Swaps in a minibinder against an actinomycete methyltransferase family protein

The target is a methyltransferase family protein from Actinomycetes.

Target sequence: MNGVRARLMSTLAGQLGNPHGVLGKGVAFMLNRGNRRAIAAAVTAAAITEGETVADLGFGGGAGIALLLERVGAEGVVHGIELSADMLARARSGYRREIASGRLRLAEGSLAALPLADDSLDAAITVNTLYFVPELDAVCAELARVLRPGGRVVVGIGDPDTMAKLPFTPYGFTLRPVADVVAALEKSGCAVAHEQLPNPPIPHHLLVATKGS

Starting minibinder sequence: GKPESEMTPEEKREYYRQIQIAVIREMLSGEREYKERLERNGDATPEEMAKVERQIAYLEQVLAELESQ

Computed backbone of the complex, before any changes:
């Protein structure tokens, strides 16, 4: 019996301390899902009003979807875009009623190739997702494309210097200076306001990008 | 806190352990919120409920190991 428990504990410890493979992806998923303060702040910064059409781009565990559904009200629409089949399946299970009513629309997609029409969103959030898409210019072009003129997207990222110190971020994360992300958003036609969140243990940056006329 | 470059190996292990604890606590909170949503909706299959319960139990076990050192 000690051998079974020892193998379980060794596997658990190895998964948490192993910088490669499944645990790295699990930690990346958790950072997106578990930073509810950053998600709530992004939803607030998106300045959503009732009846709007909005999106959570890379919605992970769905905390942003829940907040967006509250903000847009019964007449609004929330799009949830996620690349993970597991996260899509969980959201389909957890939001059956909202999907059936048409308030929530889920689709598989990457930030670099969003399954959304030109000028279709009033607002969007994408929090702790940018690290997993290496084509920054393509992402920012897609964000600008899907927003209506005057629409806004909030890009939330953990502070890159703080993130670089963590043992798991060398594996699957593309960390970028905040200024590079701002410049790419501006290049795509957005005006950017930069807000900082001193979120323990990882401070966050919110980049509120407003699409020009 | 002192810069990581000035930490002893023991201080680095404790720093990373505390980050891991914070990470696991956030994951656990998210799983519990999802479970509560399934319960409120009342239409989760036994398989869906069992899956989230297994994930919670796994994370609780990992957290206990990290906290016990």
């Amino acid at each position: 019996m000690n051998g079974v428990r020892a193998r379980l504990m060794s596997t658990l410890a190895g998964q948490l301390g192993n910088p490669h493979g499944v645990l790295g992806k699990g930690v990346a998923f958790m950072l997106n899902r578990g930073n509810r303060r950053a998600i709530a702040a992004a939803v607030t910064a998106a300045a959503i009003t009732e009846g709007e059409t909005v999106a959570d781009l890379g919605f992970g565990g769905g905390a942003g979807i829940a907040l967006l559904l509250e903000r847009v009200g019964a007449e609004g629409v929330v799009h949830g875009i996620e690349l993970s089949a597991d996260m899509l399946a969980r959201a389909r299970s957890g939001y059956r009623r909202e999907i059936a009513s048409g308030r929530l629309r889920l689709a598989e997609g990457s930030l670099a190739a969003l399954p959304l029409a030109d000028d279709s969103l009033d607002a969007a959030i994408t929090v702790n997702t940018l690290y997993f898409v290496p084509e920054l210019d393509a992402v920012c072009a897609e964000l600008a494309r899907v927003l209506r003129p005057g629409g806004r997207v909030v890009v939330g990222i953990g502070d890159p210097d703080t993130m670089a110190k963590l043992p798991f971020t060398p594996y699957g994360f593309t960390l970028r200076p905040v200024a590079d992300v701002v410049a790419a958003l501006e290049k795509s036609g957005c005006a950017v306001a930069h807000e900082q969140l001193p979120n323990p243990p990882i401070p966050h940056h919110l980049l509120v990008a407003t699409k020009g006329s | 806190g002192k810069p990581e470059s000035e930490m002893t190996p023991e201080e680095k292990r404790e720093y990373y352990r505390q980050i891991q604890i914070a990470v696991i606590r956030e994951m656990l909170s998210g799983e519990r919120e999802y479970k509560e949503r399934l319960e409120r909706n009342g239409d989760a299959t036994p398989e869906e409920m069992a899956k989230v319960e297994r994930q919670i139990a796994y994370l609780e076990q990992v957290l206990a190991e990290l906290e016990s050192q």

The structures and binding effects described here may be plausible, but all are computed predictions rather than measurements.

Predicted binding improves after Val23Asn/Glu31Asp, both in the binder's first helix. Val23 only grazes the target's Met30, whereas Asn23 rests against it. Glu31 forms salt bridges with the target's Arg33 and Arg90, and the shorter Asp31 keeps the one to Arg90 as the pose shifts. The closer fit at Met30 may help, though neither swap is tested alone. This variant becomes the parent, the design on which further swaps are made.

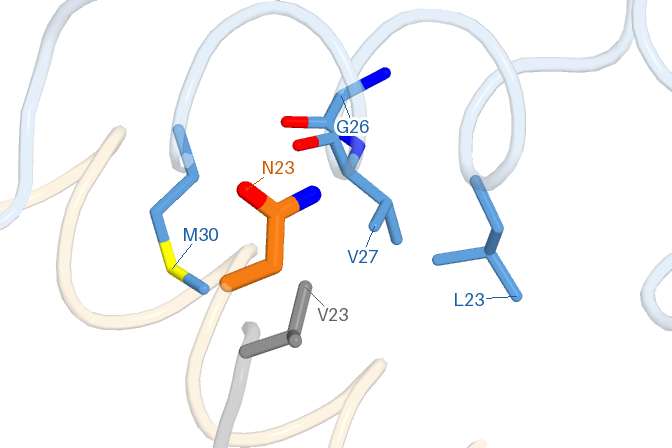
Val23Asn near the target's Leu23, Gly26, Val27 and Met30, with the old side chain gray, the new one orange and target residues blue. Throughout, dashed lines are the polar contacts of just the one model drawn; some don't hold up in repeat predictions, and the text doesn't count them.

With Glu4Phe/Ile19Glu, computed binding comes out far weaker than the parent's. Glu4, in the opening loop, touches the target's Lys165, but Phe4 finds no lasting partner. In the first helix, Ile19 lies against the target's Leu166 and Pro201, while Glu19 pairs with the target's Arg33 in a shifted pose. The new salt bridge probably cannot make up for the lost nonpolar contact.

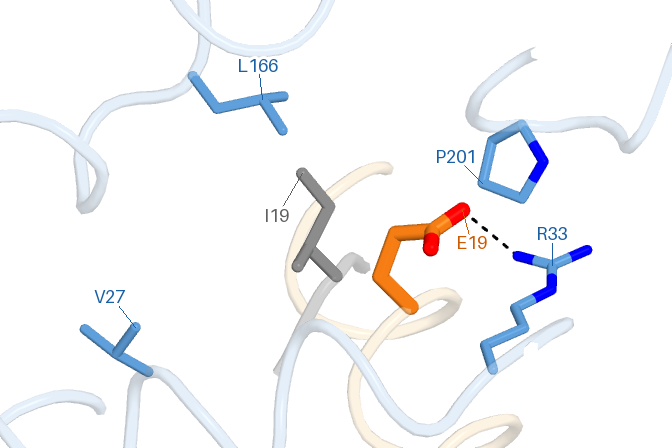
Ile19Glu with the target's Val27, Arg33, Leu166 and Pro201.

According to the prediction, Ile24Glu/Glu33Pro makes the binder much worse at holding the target. No reliable placement emerges, so only the old contacts can guide us. Ile24 has no consistent target partner, but Glu33 bridges to the target's Arg36. Proline removes that charge and, lacking a backbone amide hydrogen, may also disrupt the first helix.

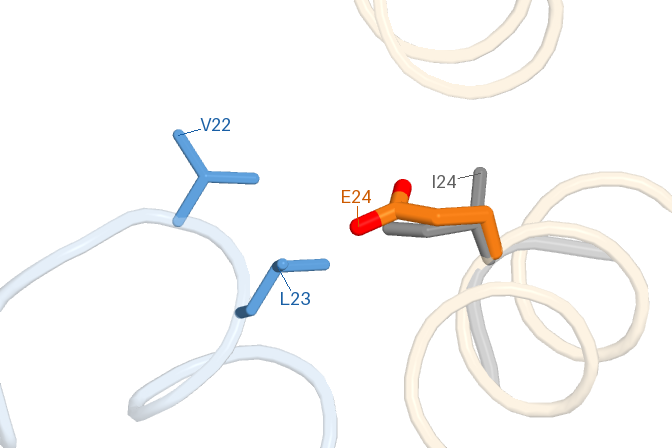
Ile24Glu, overlaid on the parent's pose, with the target's Val22 and Leu23.

The Ala22Leu/Tyr34Leu variant is predicted to bind worse than the parent. Both first-helix positions keep their target partners, Pro201 for residue 22 and Arg90 for residue 34. However, the pose shifts, and although the binder's Asn41 gains contact with the target's Arg97, its Ile19 leaves the target's Leu166. Extra bulk at 22 or the missing ring at 34 could be unseating the helix.

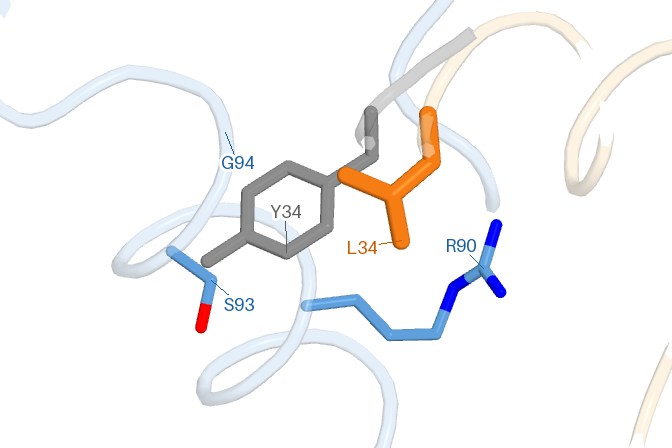
Tyr34Leu with the target's Arg90, Ser93 and Gly94.

With Glu33Met/Glu48Leu included, the binder is expected to fall far short of the parent. Its position on the target becomes uncertain. Glu33 loses the charge that pairs with the target's Arg36. Glu48, in the second helix, normally hydrogen-bonds to the target's Ser93 and bridges to Arg96, and leucine's side chain can do neither. Nonpolar groups seem poor substitutes beside these arginines.

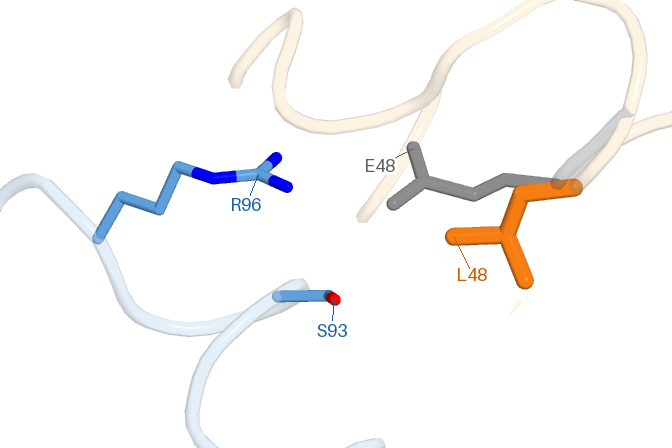
Glu48Leu, overlaid on the parent's pose, with the target's Ser93 and Arg96.

Against the target, the Asn23Met/Tyr34Glu variant performs far worse than the parent in the prediction. Asn23 had rested on the target's Met30 and Tyr34 on its Arg90, and the variant has no dependable binding arrangement. Glutamate might seem a natural partner for arginine, but it lacks the broad face of a ring. The longer Met23 could also be responsible.

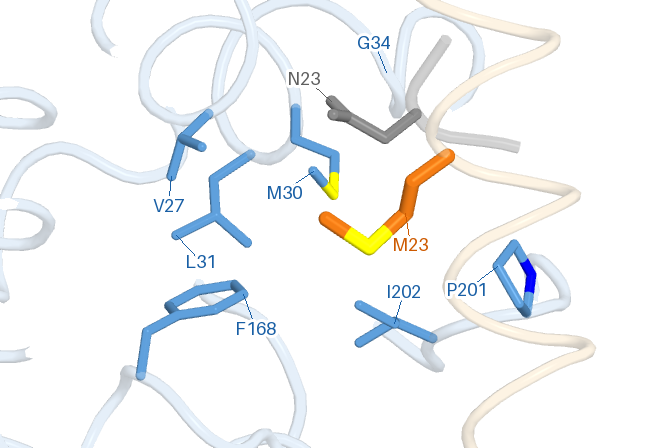
Asn23Met with the target's Val27, Met30, Leu31, Gly34, Phe168, Pro201 and Ile202.

Modelled binding deteriorates sharply after Glu4Asp/Asp31Val. The variant cannot be placed with confidence. Shortening Glu4, which touches the target's Lys165, preserves its charge. Val31, by contrast, cannot form the salt bridge to the target's Arg90 and is a poor helix former, making it the likelier cause.

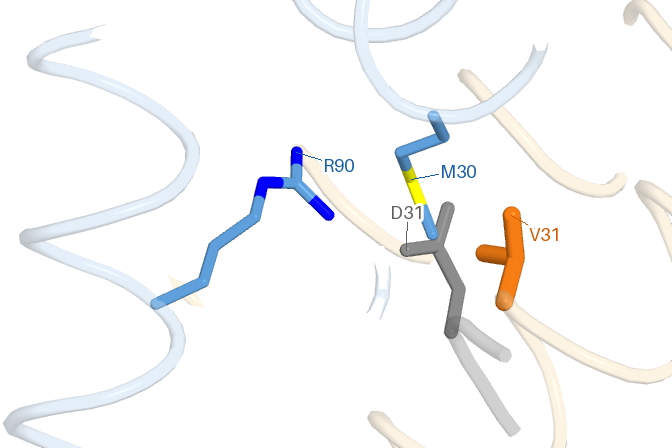
Asp31Val with the target's Met30 and Arg90.

With Asp31Pro/Leu66Phe, predicted binding is far weaker than the parent's. The model settles on no clear pose. Leu66, late in the second helix, has no regular target contact to lose. Pro31 gives up the bridge to the target's Arg90 and may kink the first helix, which could account for the drop.

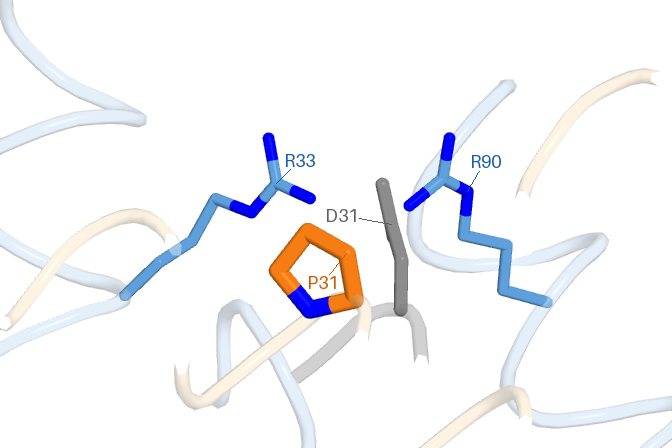
Asp31Pro with the target's Arg33 and Arg90.

The prediction has Gln20Leu/Arg37Ile making the binder much worse at holding the target. Where it would sit is unclear. Of these first-helix residues, Gln20 merely brushes the target's Leu16. The binder's Arg37 does much more: it hydrogen-bonds to the backbone of the target's Gly94, lies along Gly94 and Tyr95, and bridges to Glu98. Isoleucine lacks the reach and charge for this, so that swap is the likelier cause.

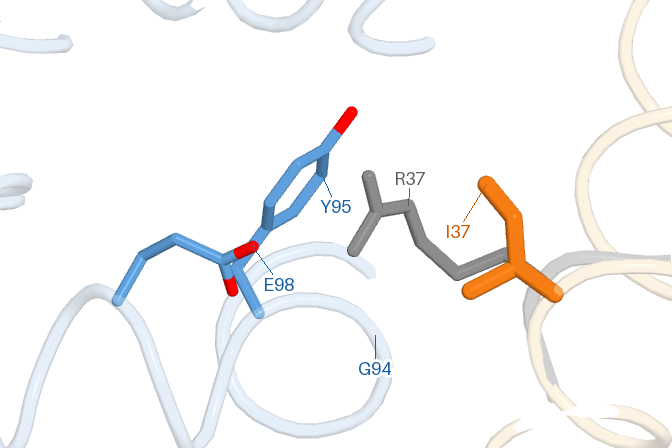
Arg37Ile, overlaid on the parent's pose, with the target's Gly94, Tyr95 and Glu98.

The Glu4His/Glu33Val variant is judged a worse binder than the parent in the modelling. His4 still touches the target's Lys165, but Val33 loses the bridge to its Arg36 and finds nothing lasting instead. The pose shifts, bringing the binder's Glu26 against the target's Asn35 and its Asp43 against Arg96. These gains apparently do not replace the charge pair.

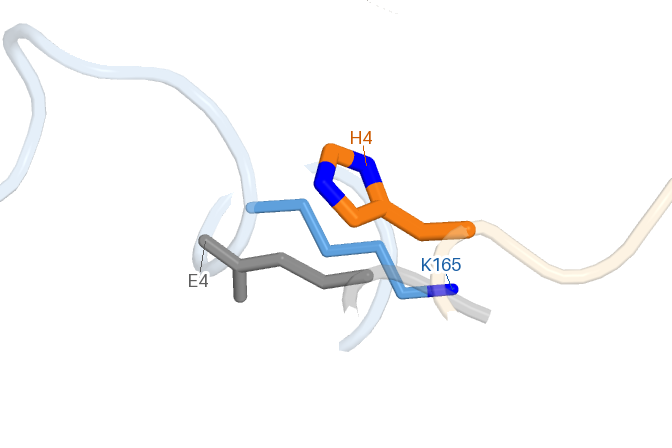
Glu4His with the target's Lys165.

Carrying Glu4Trp/Gly30Asp, the binder is expected to track the parent closely. Trp4 keeps the contact with the target's Lys165. In the first helix, Gly30 hardly reaches the target's Arg90, whereas Asp30, in a shifted pose, bridges to Arg36 and touches Gly61. An added salt bridge need not bring a net gain, and the parent stays.

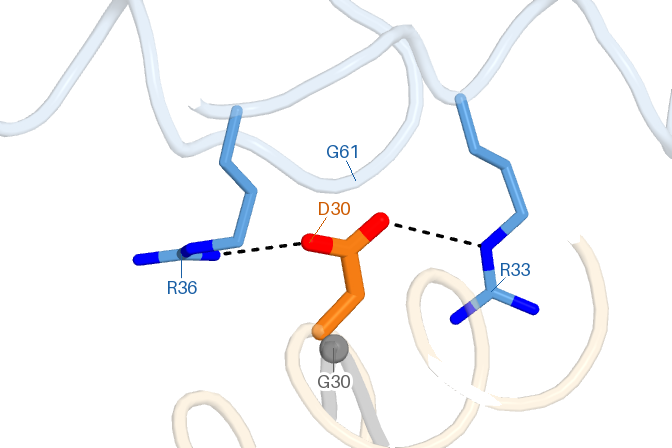
Gly30Asp with the target's Arg33, Arg36 and Gly61.

The Ile19Val/Gln69Met variant outperforms the parent in the prediction. The smaller Val19 keeps the nonpolar contact with the target's Leu166 and Pro201. At the binder's tip, Gln69 had no regular partner, but Met69 meets the target's Met9. As the pose shifts, the binder's Gln61 reaches the target's Leu8 and its Glu65 bridges to Arg5, while its Asn23 leaves Met30. Greater involvement of the second helix may explain the gain, and this variant becomes the parent.

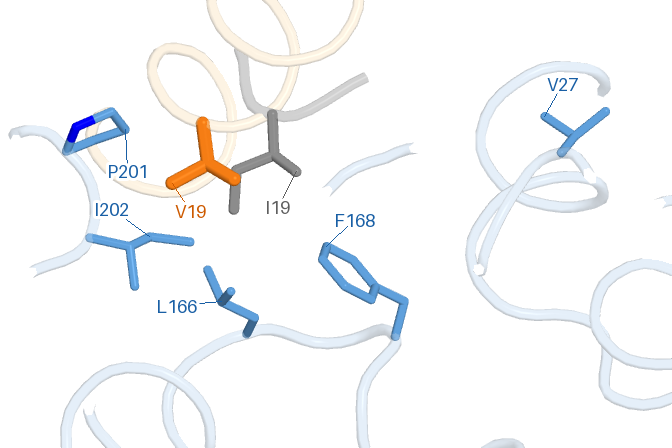
Ile19Val with the target's Val27, Leu166, Phe168, Pro201 and Ile202.

Computed binding declines after Asn23Val/Asp31Phe. The binder adopts a different pose. Residue 23 moves from the target's Leu31 to its Leu166, Phe168, Pro201 and Ile202, while Phe31 trades the Arg90 salt bridge for contact with the target's Leu12 and Gly26. The new nonpolar contacts look attractive, but the acid at 31 may be what holds the more favorable arrangement.

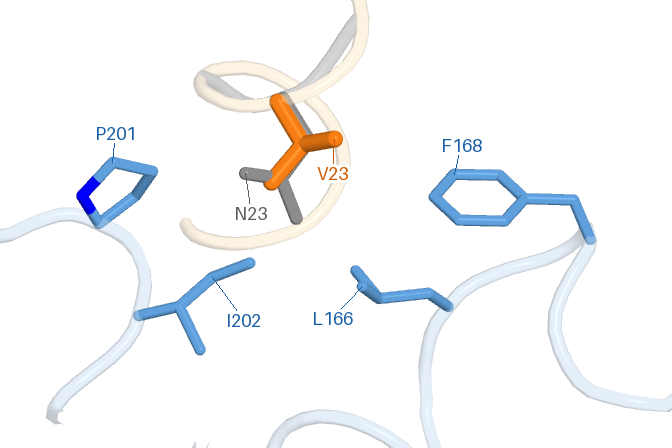
Asn23Val with the target's Leu166, Phe168, Pro201 and Ile202, the parent overlaid on the new pose.

With Glu26Asp/Met27Asn, in the first helix, predicted binding comes out stronger than the parent's. Asp26 keeps Glu26's contact and backbone hydrogen bond with the target's Arg36, and also touches Asn35. Met27 only skims the target's Val27, whereas Asn27 lies against Arg33 and hydrogen-bonds to it. Short polar side chains appear to suit this polar stretch.

The pose shifts too. The binder's Asp31 regains the target's Arg33, its Tyr16 meets Leu23 and its Gln20 meets Gly26, while its Asn23, Gln61 and Glu65 leave the target's Leu31, Leu8 and Arg5, respectively. Both swaps pass into the new parent.

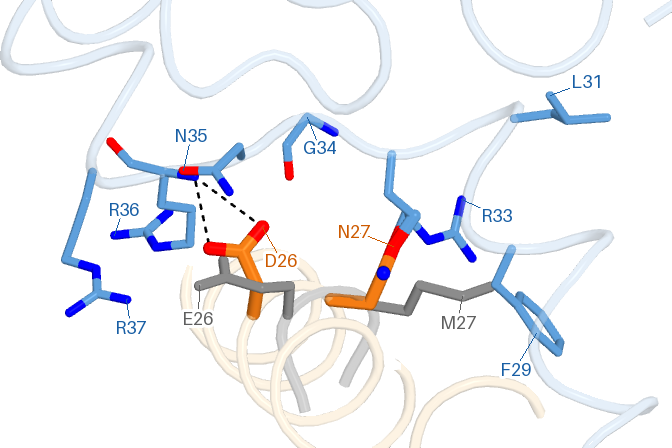
Glu26Asp/Met27Asn with the target's Phe29, Leu31, Arg33, Gly34, Asn35, Arg36 and Arg37.

According to the prediction, Glu33Ala/Glu65Arg greatly weakens the binder's hold. No trustworthy pose remains. Ala33 cannot bridge to the target's Arg36. In the second helix, Glu65 had been touching the target's Val22 and pairing with Lys25, so arginine there probably turns attraction into repulsion.

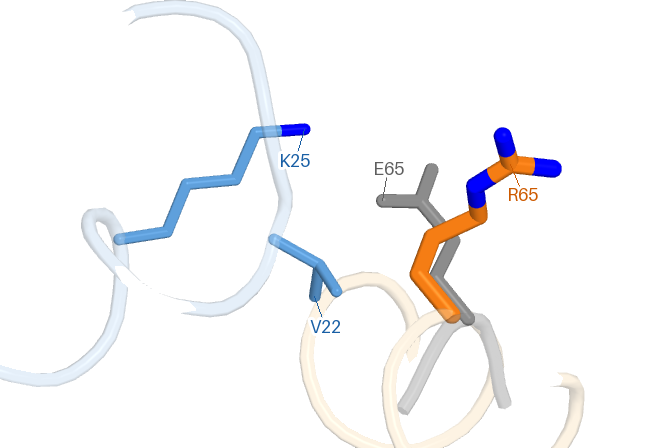
Glu65Arg, overlaid on the parent's pose, with the target's Val22 and Lys25.

The Glu4Lys/Ser29Ile variant is predicted to bind about as well as the parent. Residue 4 now has no stable target contact with either charge. In the first helix, Ile29 leans on the target's Arg36 as Ser29 did, and the binder's Gln20 gains contact with the target's Leu23. The interface changes little, and the parent stays.

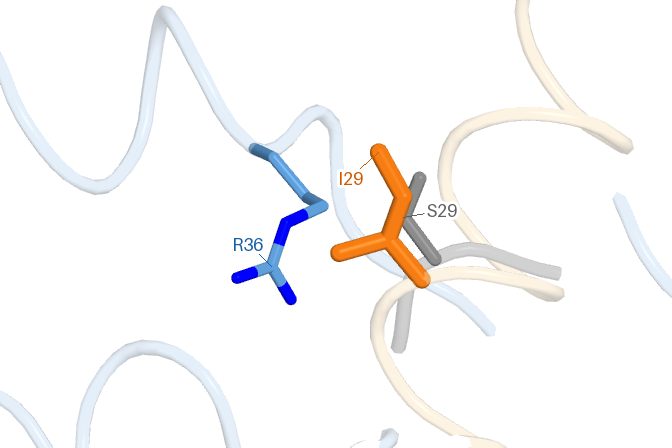
Ser29Ile with the target's Arg36.

The best design overall carries Ile19Val/Val23Asn/Glu26Asp/Met27Asn/Glu31Asp/Gln69Met. It is predicted to bind far better than the starting design, with a confidently modelled interface.

Final sequence: GKPESEMTPEEKREYYRQVQIANIRDNLSGDREYKERLERNGDATPEEMAKVERQIAYLEQVLAELESM

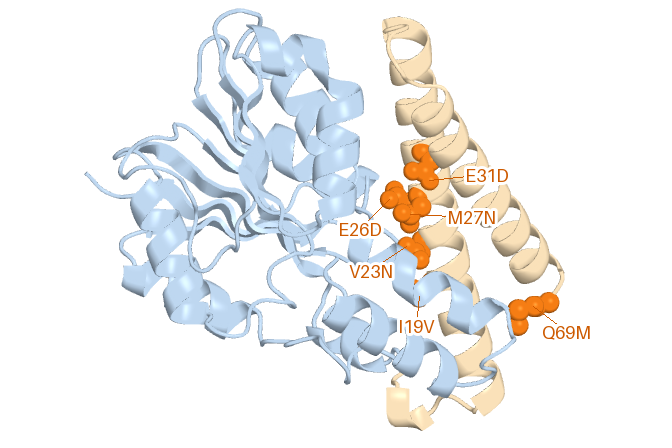
The final complex, with the target pale blue, the binder pale orange and side chains that differ from the start as orange spheres.

Because every swap came paired with another, lessons about single positions are inferences. The predictions favor a binder that offers acids to the target's basic residues: Asp31 to Arg33 and Arg90, Glu33 to Arg36, Asp43 and Glu48 to Arg96, and Glu65 to Lys25. They also favor short polar side chains at binder positions 23, 26 and 27, a tyrosine at 34 against the target's Arg90, and an arginine at 37 reaching its Gly94, Tyr95 and Glu98.

Nonpolar contacts complete the modelled interface. The binder's Tyr15, Tyr16, Val19 and Ala22 cover the target's patch around Leu166, Pro167, Phe168 and Pro201, where a compact hydrophobic residue suits position 19. Its Ile24, Tyr58 and Leu59 meet the target's Phe29, and its Leu66 and Met69 meet Val22 and Leu23.

Binder positions 4 and 29 appear to tolerate some change. The predictions argue against removing the acid at 31 or 33, since every such variant fares worse. They also discourage proline in the first helix, an acid at 19, a positive charge at 65, and replacing Tyr34, Arg37 or Glu48 with side chains that cannot make the same contacts.